# Reading a minibinder's interface with RimM

The starting design is an 87-residue minibinder that lays its fourth strand alongside a strand of the target, while two of its helices rest against a nearby loop. The target is the PRC barrel domain of ribosome maturation factor RimM from Aquifex aeolicus.

Target sequence: EEEYYAYELVGMEVETDKGKKLGKVERVQDMGPYDALVLDKENLLVPFVSDIVLKVDKENKKIIVKEELL

Starting binder sequence: SMELARRVRNLFEEALAVPVGESKSVDLPGGVRLVVEKKKKYLALEIFFDGVKRYTSIDPIYFMRRELKKSPSRLIDAIARMVEALQ

Predicted complex (target, then binder):
Amino acid sequence: EEEYYAYELVGMEVETDKGKKLGKVERVQDMGPYDALVLDKENLLVPFVSDIVLKVDKENKKIIVKEELL
Amino acid sequence: SMELARRVRNLFEEALAVPVGESKSVDLPGGVRLVVEKKKKYLALEIFFDGVKRYTSIDPIYFMRRELKKSPSRLIDAIARMVEALQ
């Protein structure tokens, strides 16, 4: 798992492992024990943790999350 | 506020006690309502303001159980602050 600065994640497109697009990261919010990605669609908060975030693809500016947990 | 954090904590504690697929809810001042649904491995929180869903979040159940053993819990306080921002 690589470390990421919040500014690197803002603007990245978030989609599920089944191809459902959830929106783009609008901001990163400190929730205490984890940071959450706040998406521009429906204000969905996605915990930035390995249980949920499967891949961060900096080259393609994509974050893949586990749909089963959504 | 400490009272708001307590109400948020109580909601999650109640949600953990129900069968999978069931929900618990609470109405808070300022037209805010919280609904937590118990899923198999996580809790799904929805925050409504004046009947409109403003936020959705998820937390693995094991993570929330660990946070609820803390007094105070930084996670519960963070959720309470999100509610306060809507009021």

Binder T56 pairs backbone to backbone with target L45, the helices cover the target loop from M31 to Y34, and the binder's third strand reaches target L69. All structures and outcomes here are computed from models of the interface, not measured.

## Trial 1: Y42->T

Binder Y42, on strand 3, rests against target L69. Is the Y42->T variant predicted to bind more tightly than the starting design?

Prediction: No, far less tightly. The variant has no reliable placement on the target. In this design, the large ring may supply support that the rest of the interface cannot spare. The starting design remains the current lead.

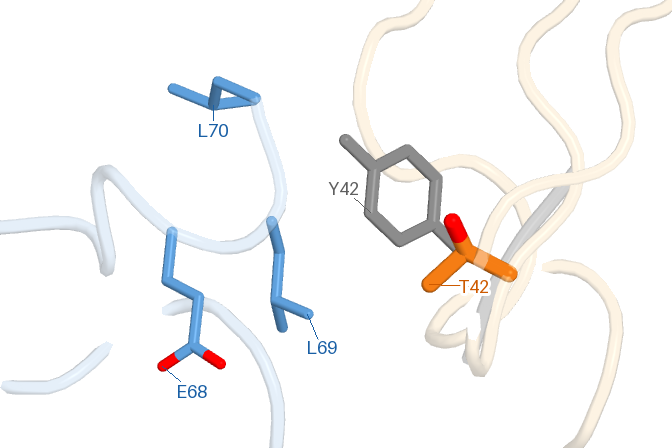
Y42->T overlaid on the starting pose near target E68, L69 and L70, with the old side chain gray, the new one orange and target residues blue. In every panel, a dashed line is a polar contact in that particular model; the text goes by what most predictions agree on, which may be fewer bonds.

## Trial 2: M82->L

Binder M82, on helix 3, touches target M31 and L45. Does the M82->L variant gain or lose predicted affinity?

Prediction: It loses a great deal, and its position on the target is uncertain. Leucine is also hydrophobic, but its shorter, branched shape may not reach where flexible methionine does. The mutation is dropped.

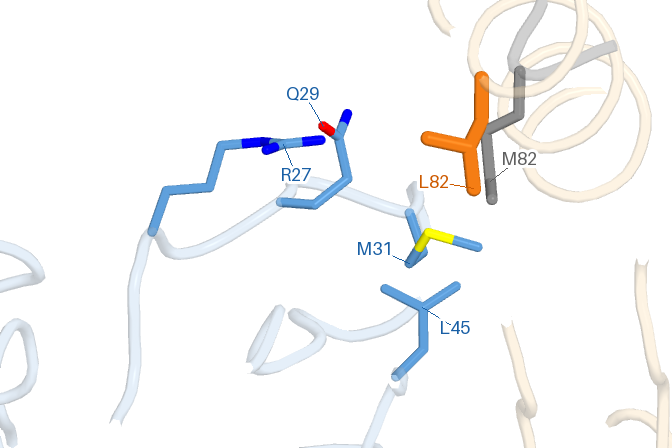
M82->L beside target R27, Q29, M31 and L45.

## Trial 3: A78->L

Binder A78, also on helix 3, sits against target M31. Could A78->L give a tighter modelled hold?

Prediction: No, a much looser hold, with no dependable binding arrangement. There may be room for little more than a methyl group where this helix meets the target loop. Alanine stays.

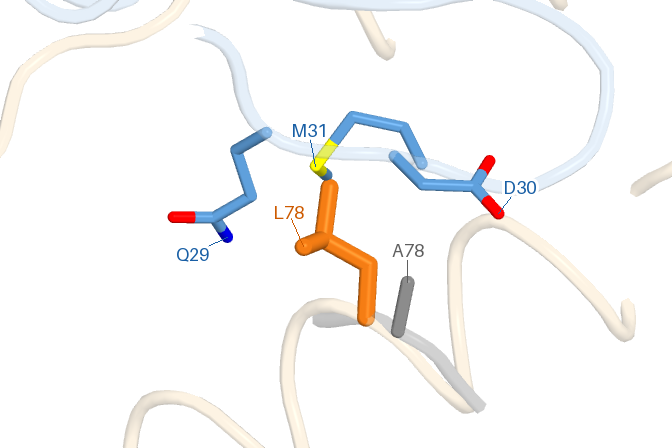
A78->L overlaid on the starting pose, with target Q29, D30 and M31.

## Trial 4: Y55->F

Binder Y55, on strand 4, lies against target N43 and L45. What happens to computed binding with Y55->F?

Prediction: It likely drops sharply, and no trustworthy complex emerges. Only a hydroxyl is removed, and the tyrosine's contacts do not explain so large an effect. The current lead is unchanged.

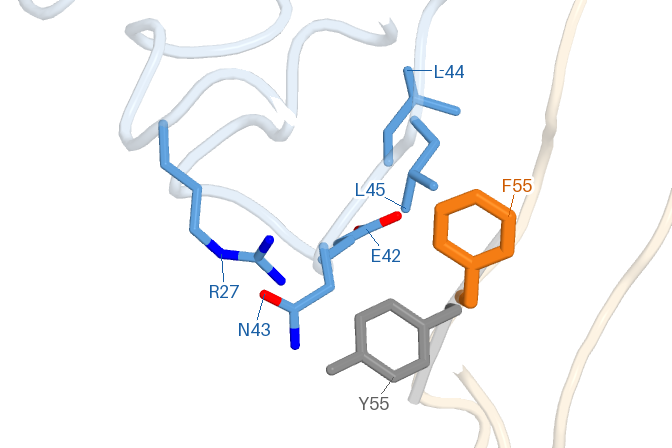
Y55->F overlaid on the starting pose, with target R27 and E42 through L45.

## Trial 5: D59->Y

Binder D59, on strand 4, touches target Y34 and hydrogen bonds to it. How is predicted binding affected by D59->Y?

Prediction: Very negatively. The variant cannot be placed with confidence, perhaps because a bulky ring is hard to fit beside target Y34. The mutation is set aside.

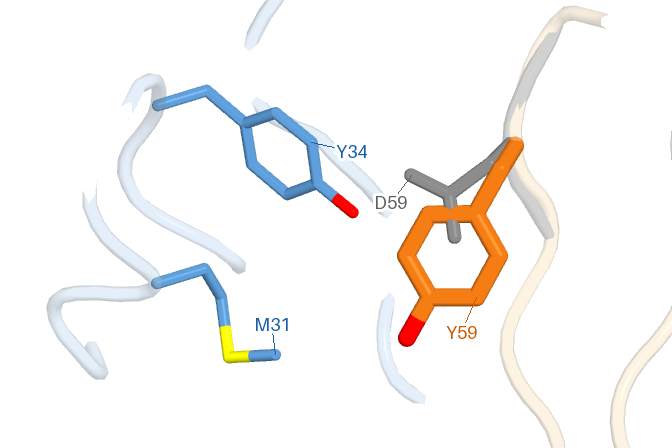
D59->Y overlaid on the starting pose, with target M31 and Y34.

## Trial 6: S57->V

Binder S57, on strand 4, only grazes target L45. Is S57->V expected to harm binding?

Prediction: No, it is likely a large benefit. V57 nestles against target L45, while binder I58 gains contact with target L44 and a backbone hydrogen bond with L45. Valine is hydrophobic and favors strands, so it probably both covers the leucine and steadies the strand pairing. This variant becomes the current lead.

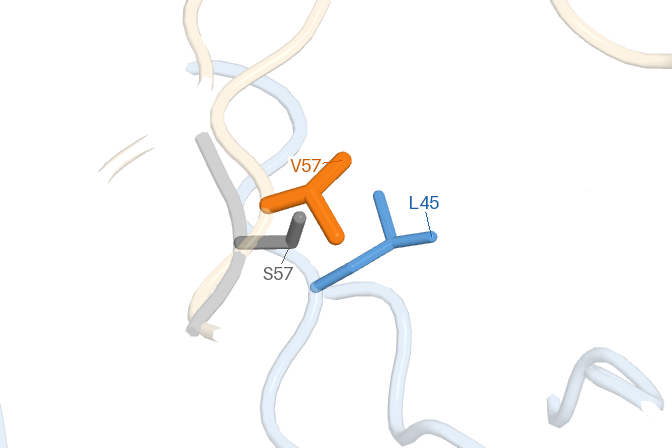
S57->V beside target L45.

## Trial 7: Y42->T

In the current lead, binder Y42 touches target L69 and L70 and hydrogen bonds to the L70 backbone. Is the Y42->T variant predicted to bind more tightly than this lead?

Prediction: Yes, more tightly. T42 touches target L69 and hydrogen bonds to its backbone. Binder K39 now bonds to the target L70 backbone and binder P60 meets target P47, although binder K41 loses a salt bridge with target E68.

The same mutation fares badly in trial 1, and the only difference is V57. A better anchored strand 4 may let the smaller threonine settle against the target. The current lead now carries S57->V and Y42->T.

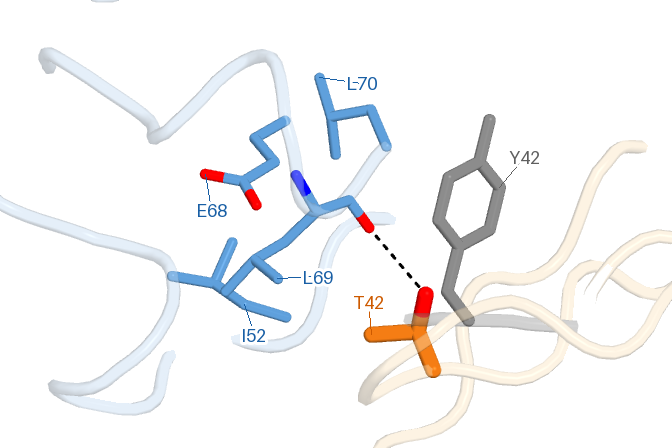
Y42->T with target I52, E68, L69 and L70.

## Trial 8: K39->R

Binder K39, in a loop, hydrogen bonds to the backbone of target L70. Does K39->R gain or lose modelled affinity?

Prediction: Neither; affinity is about the same. R39 makes the same bond, suggesting that either long, positively charged donor can serve. The current lead keeps lysine.

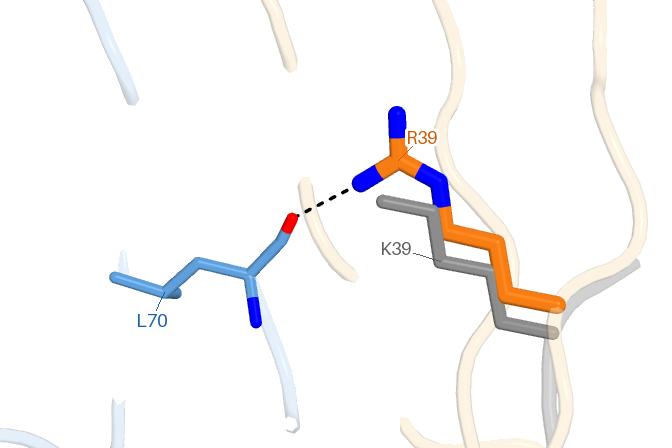
K39->R beside target L70.

## Trial 9: D59->Y

Binder D59 still hydrogen bonds to target Y34. Could D59->Y tighten the current lead's predicted hold?

Prediction: No, the hold is far looser. Y59 leans on target Y34, and binder P60 and Y62 gain packing against target I52 and D51, respectively. However, binder I58 loses contact with target L44 and P47, and P60 also leaves P47. Fitting the ring seems to displace strand 4, so the mutation is rejected.

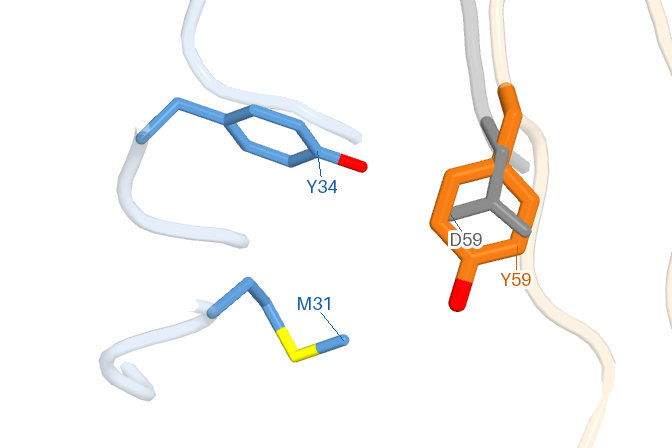
D59->Y with target M31 and Y34.

## Trial 10: P60->L

Binder P60, on strand 4, touches target Y34 and P47. What happens to modelled binding with P60->L?

Prediction: It likely falls steeply, leaving no convincing placement. Compact, rigid proline may fix the local backbone and fit a space too tight for leucine. Proline is retained.

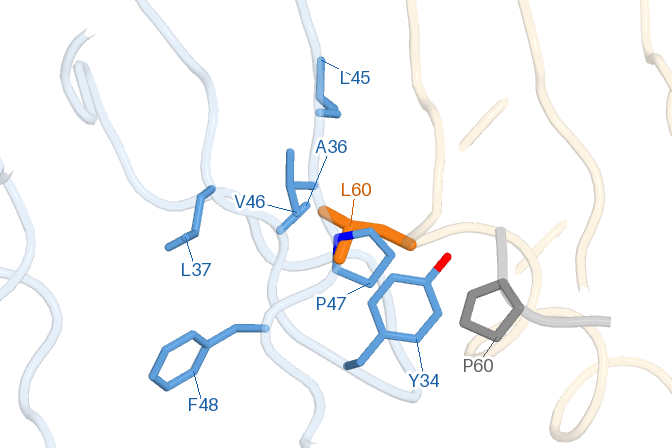
P60->L overlaid on the current lead's pose, with target residues including Y34, L45 and P47.

## Trial 11: L75->A

Binder L75, on helix 3, contacts target M31, P33 and Y34. How does L75->A affect computed binding?

Prediction: Negatively, by a wide margin, and the complex is no longer reliably modelled. Alanine probably leaves a gap against this hydrophobic loop. The current lead stands.

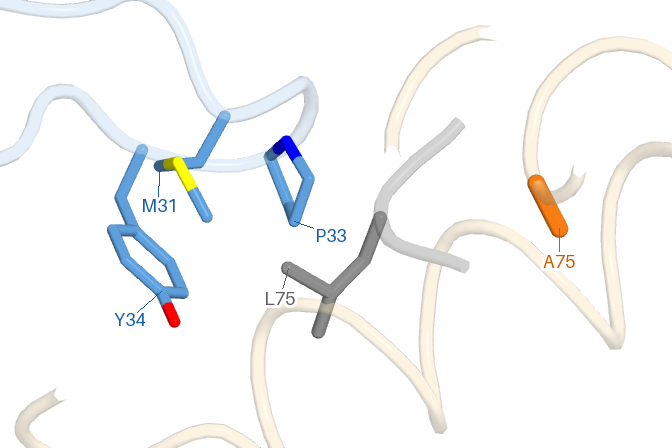
L75->A overlaid on the current lead's pose, with target M31, P33 and Y34.

## Trial 12: L75->Q

Glutamine offers a polar side chain of similar size where binder L75 meets target M31, P33 and Y34. Is L75->Q expected to harm binding?

Prediction: Yes, likely severely. No credible bound arrangement is found. Size alone seems insufficient, since burying an amide against nonpolar groups is costly. Leucine stays.

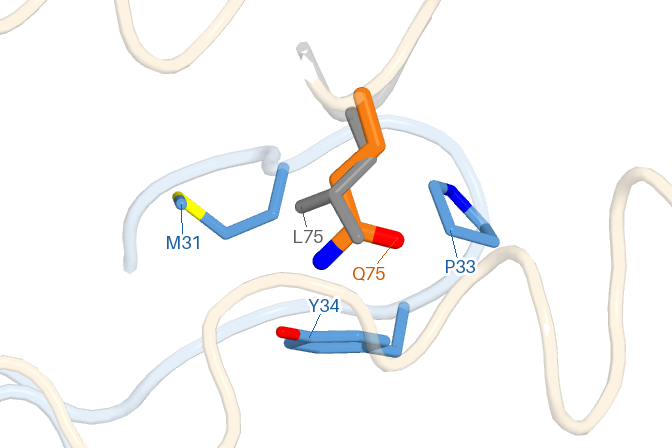
L75->Q overlaid on the current lead's pose, with target M31, P33 and Y34.

## Trial 13: V57->W

Binder V57 sits against target L45 in the paired strands. Is the V57->W variant predicted to bind more tightly than the current lead?

Prediction: No, much less tightly. W57 touches target M31 and L45 and hydrogen bonds to Y34. Yet binder I58 loses its backbone bond with target L45 and its packing against L44 and P47. The large ring apparently makes its own contacts by wedging the strands apart. Valine is kept.

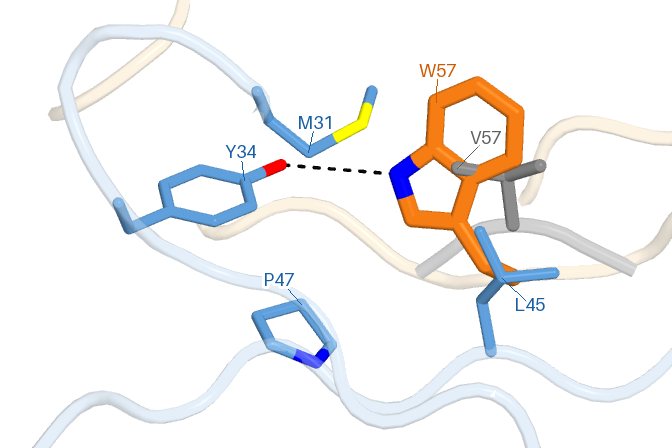
V57->W with target M31, Y34, L45 and P47.

## Trial 14: L75->M

Binder L75 presses into the target loop at M31, P33 and Y34. Does L75->M gain or lose computed affinity?

Prediction: Neither; it is roughly unchanged. M75 keeps contact with target P33 and Y34, though not M31. Taken with the alanine and glutamine variants, this suggests the position needs both bulk and hydrophobicity. The current lead retains leucine.

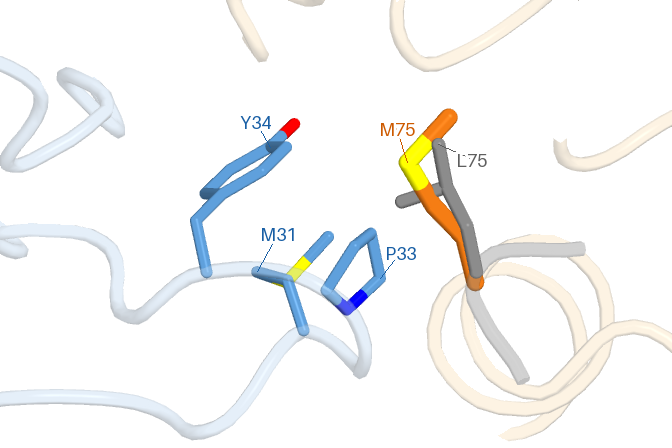
L75->M with target M31, P33 and Y34.

## Trial 15: Y55->F

Binder Y55 still touches target N43 and L45. Could Y55->F tighten the current lead's modelled hold?

Prediction: No, the hold stays similar. F55 keeps the contact with target N43 but loses L45. Unlike in trial 4, the hydroxyl appears dispensable, perhaps because the interface has more support elsewhere. The mutation is not carried forward.

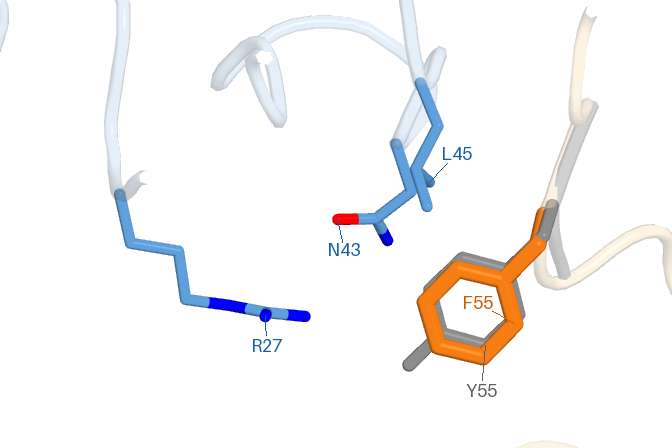
Y55->F with target R27, N43 and L45.

## Trial 16: D59->I

Binder D59 reaches from strand 4 to hydrogen bond with target Y34. What happens to predicted binding with D59->I?

Prediction: It likely goes up. I59 gives up the hydrogen bond and only brushes target Y34, so the contacts do not explain the gain. Isoleucine may favor the strand's shape or avoid partly burying a charge, without tyrosine's bulk. This variant becomes the current lead.

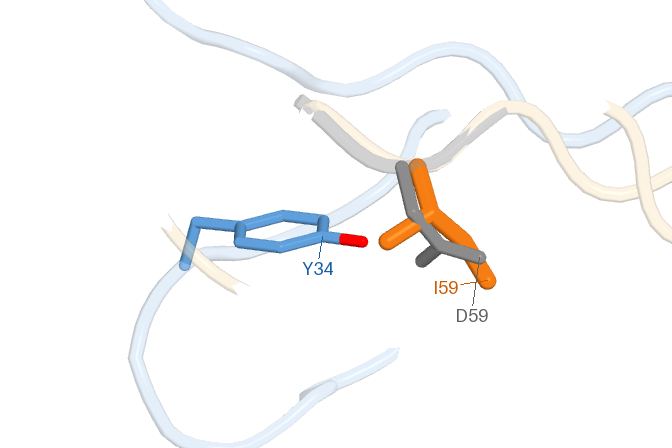
D59->I beside target Y34.

## The best design

The best design carries Y42->T, S57->V and D59->I. It is predicted to bind far better than the starting design, and its interface is modelled with confidence.

Final binder sequence: SMELARRVRNLFEEALAVPVGESKSVDLPGGVRLVVEKKKKTLALEIFFDGVKRYTVIIPIYFMRRELKKSPSRLIDAIARMVEALQ

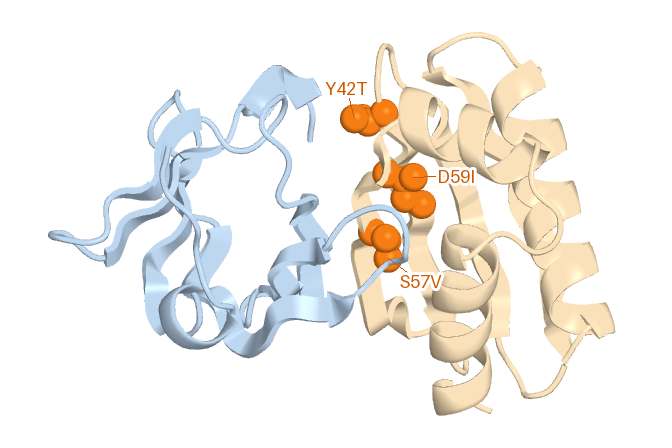
The whole final complex, with the target pale blue, the binder pale orange and side chains that differ from the start as orange spheres.

## What this target wants from a binder

The predictions favor close strand pairing, with binder T56 and I58 making backbone bonds to the target's N43 to L45 stretch. Medium-sized, branched hydrophobic residues suit this binder strand, namely valine at 57 and isoleucine at 59, followed by proline at 60 against target Y34 and P47.

Over the target's M31 to Y34 loop, they favor leucine or methionine at binder position 75, small alanine at 78, and methionine at 82 reaching target L45. Near target L69 and L70, they favor side chains that hydrogen bond to the backbone: lysine or arginine at binder 39 and, once V57 is present, threonine at 42. Binder position 55 accepts tyrosine or phenylalanine against target N43, but phenylalanine only in the improved interface.

The predictions argue against large rings at binder 57 and 59, leucine at 60, and small or polar residues at 75. Leucine also fares badly at 78 and 82, where it is tried only in the starting design. Extra side-chain contacts are a poor trade when they pull the pairing strand away from the target.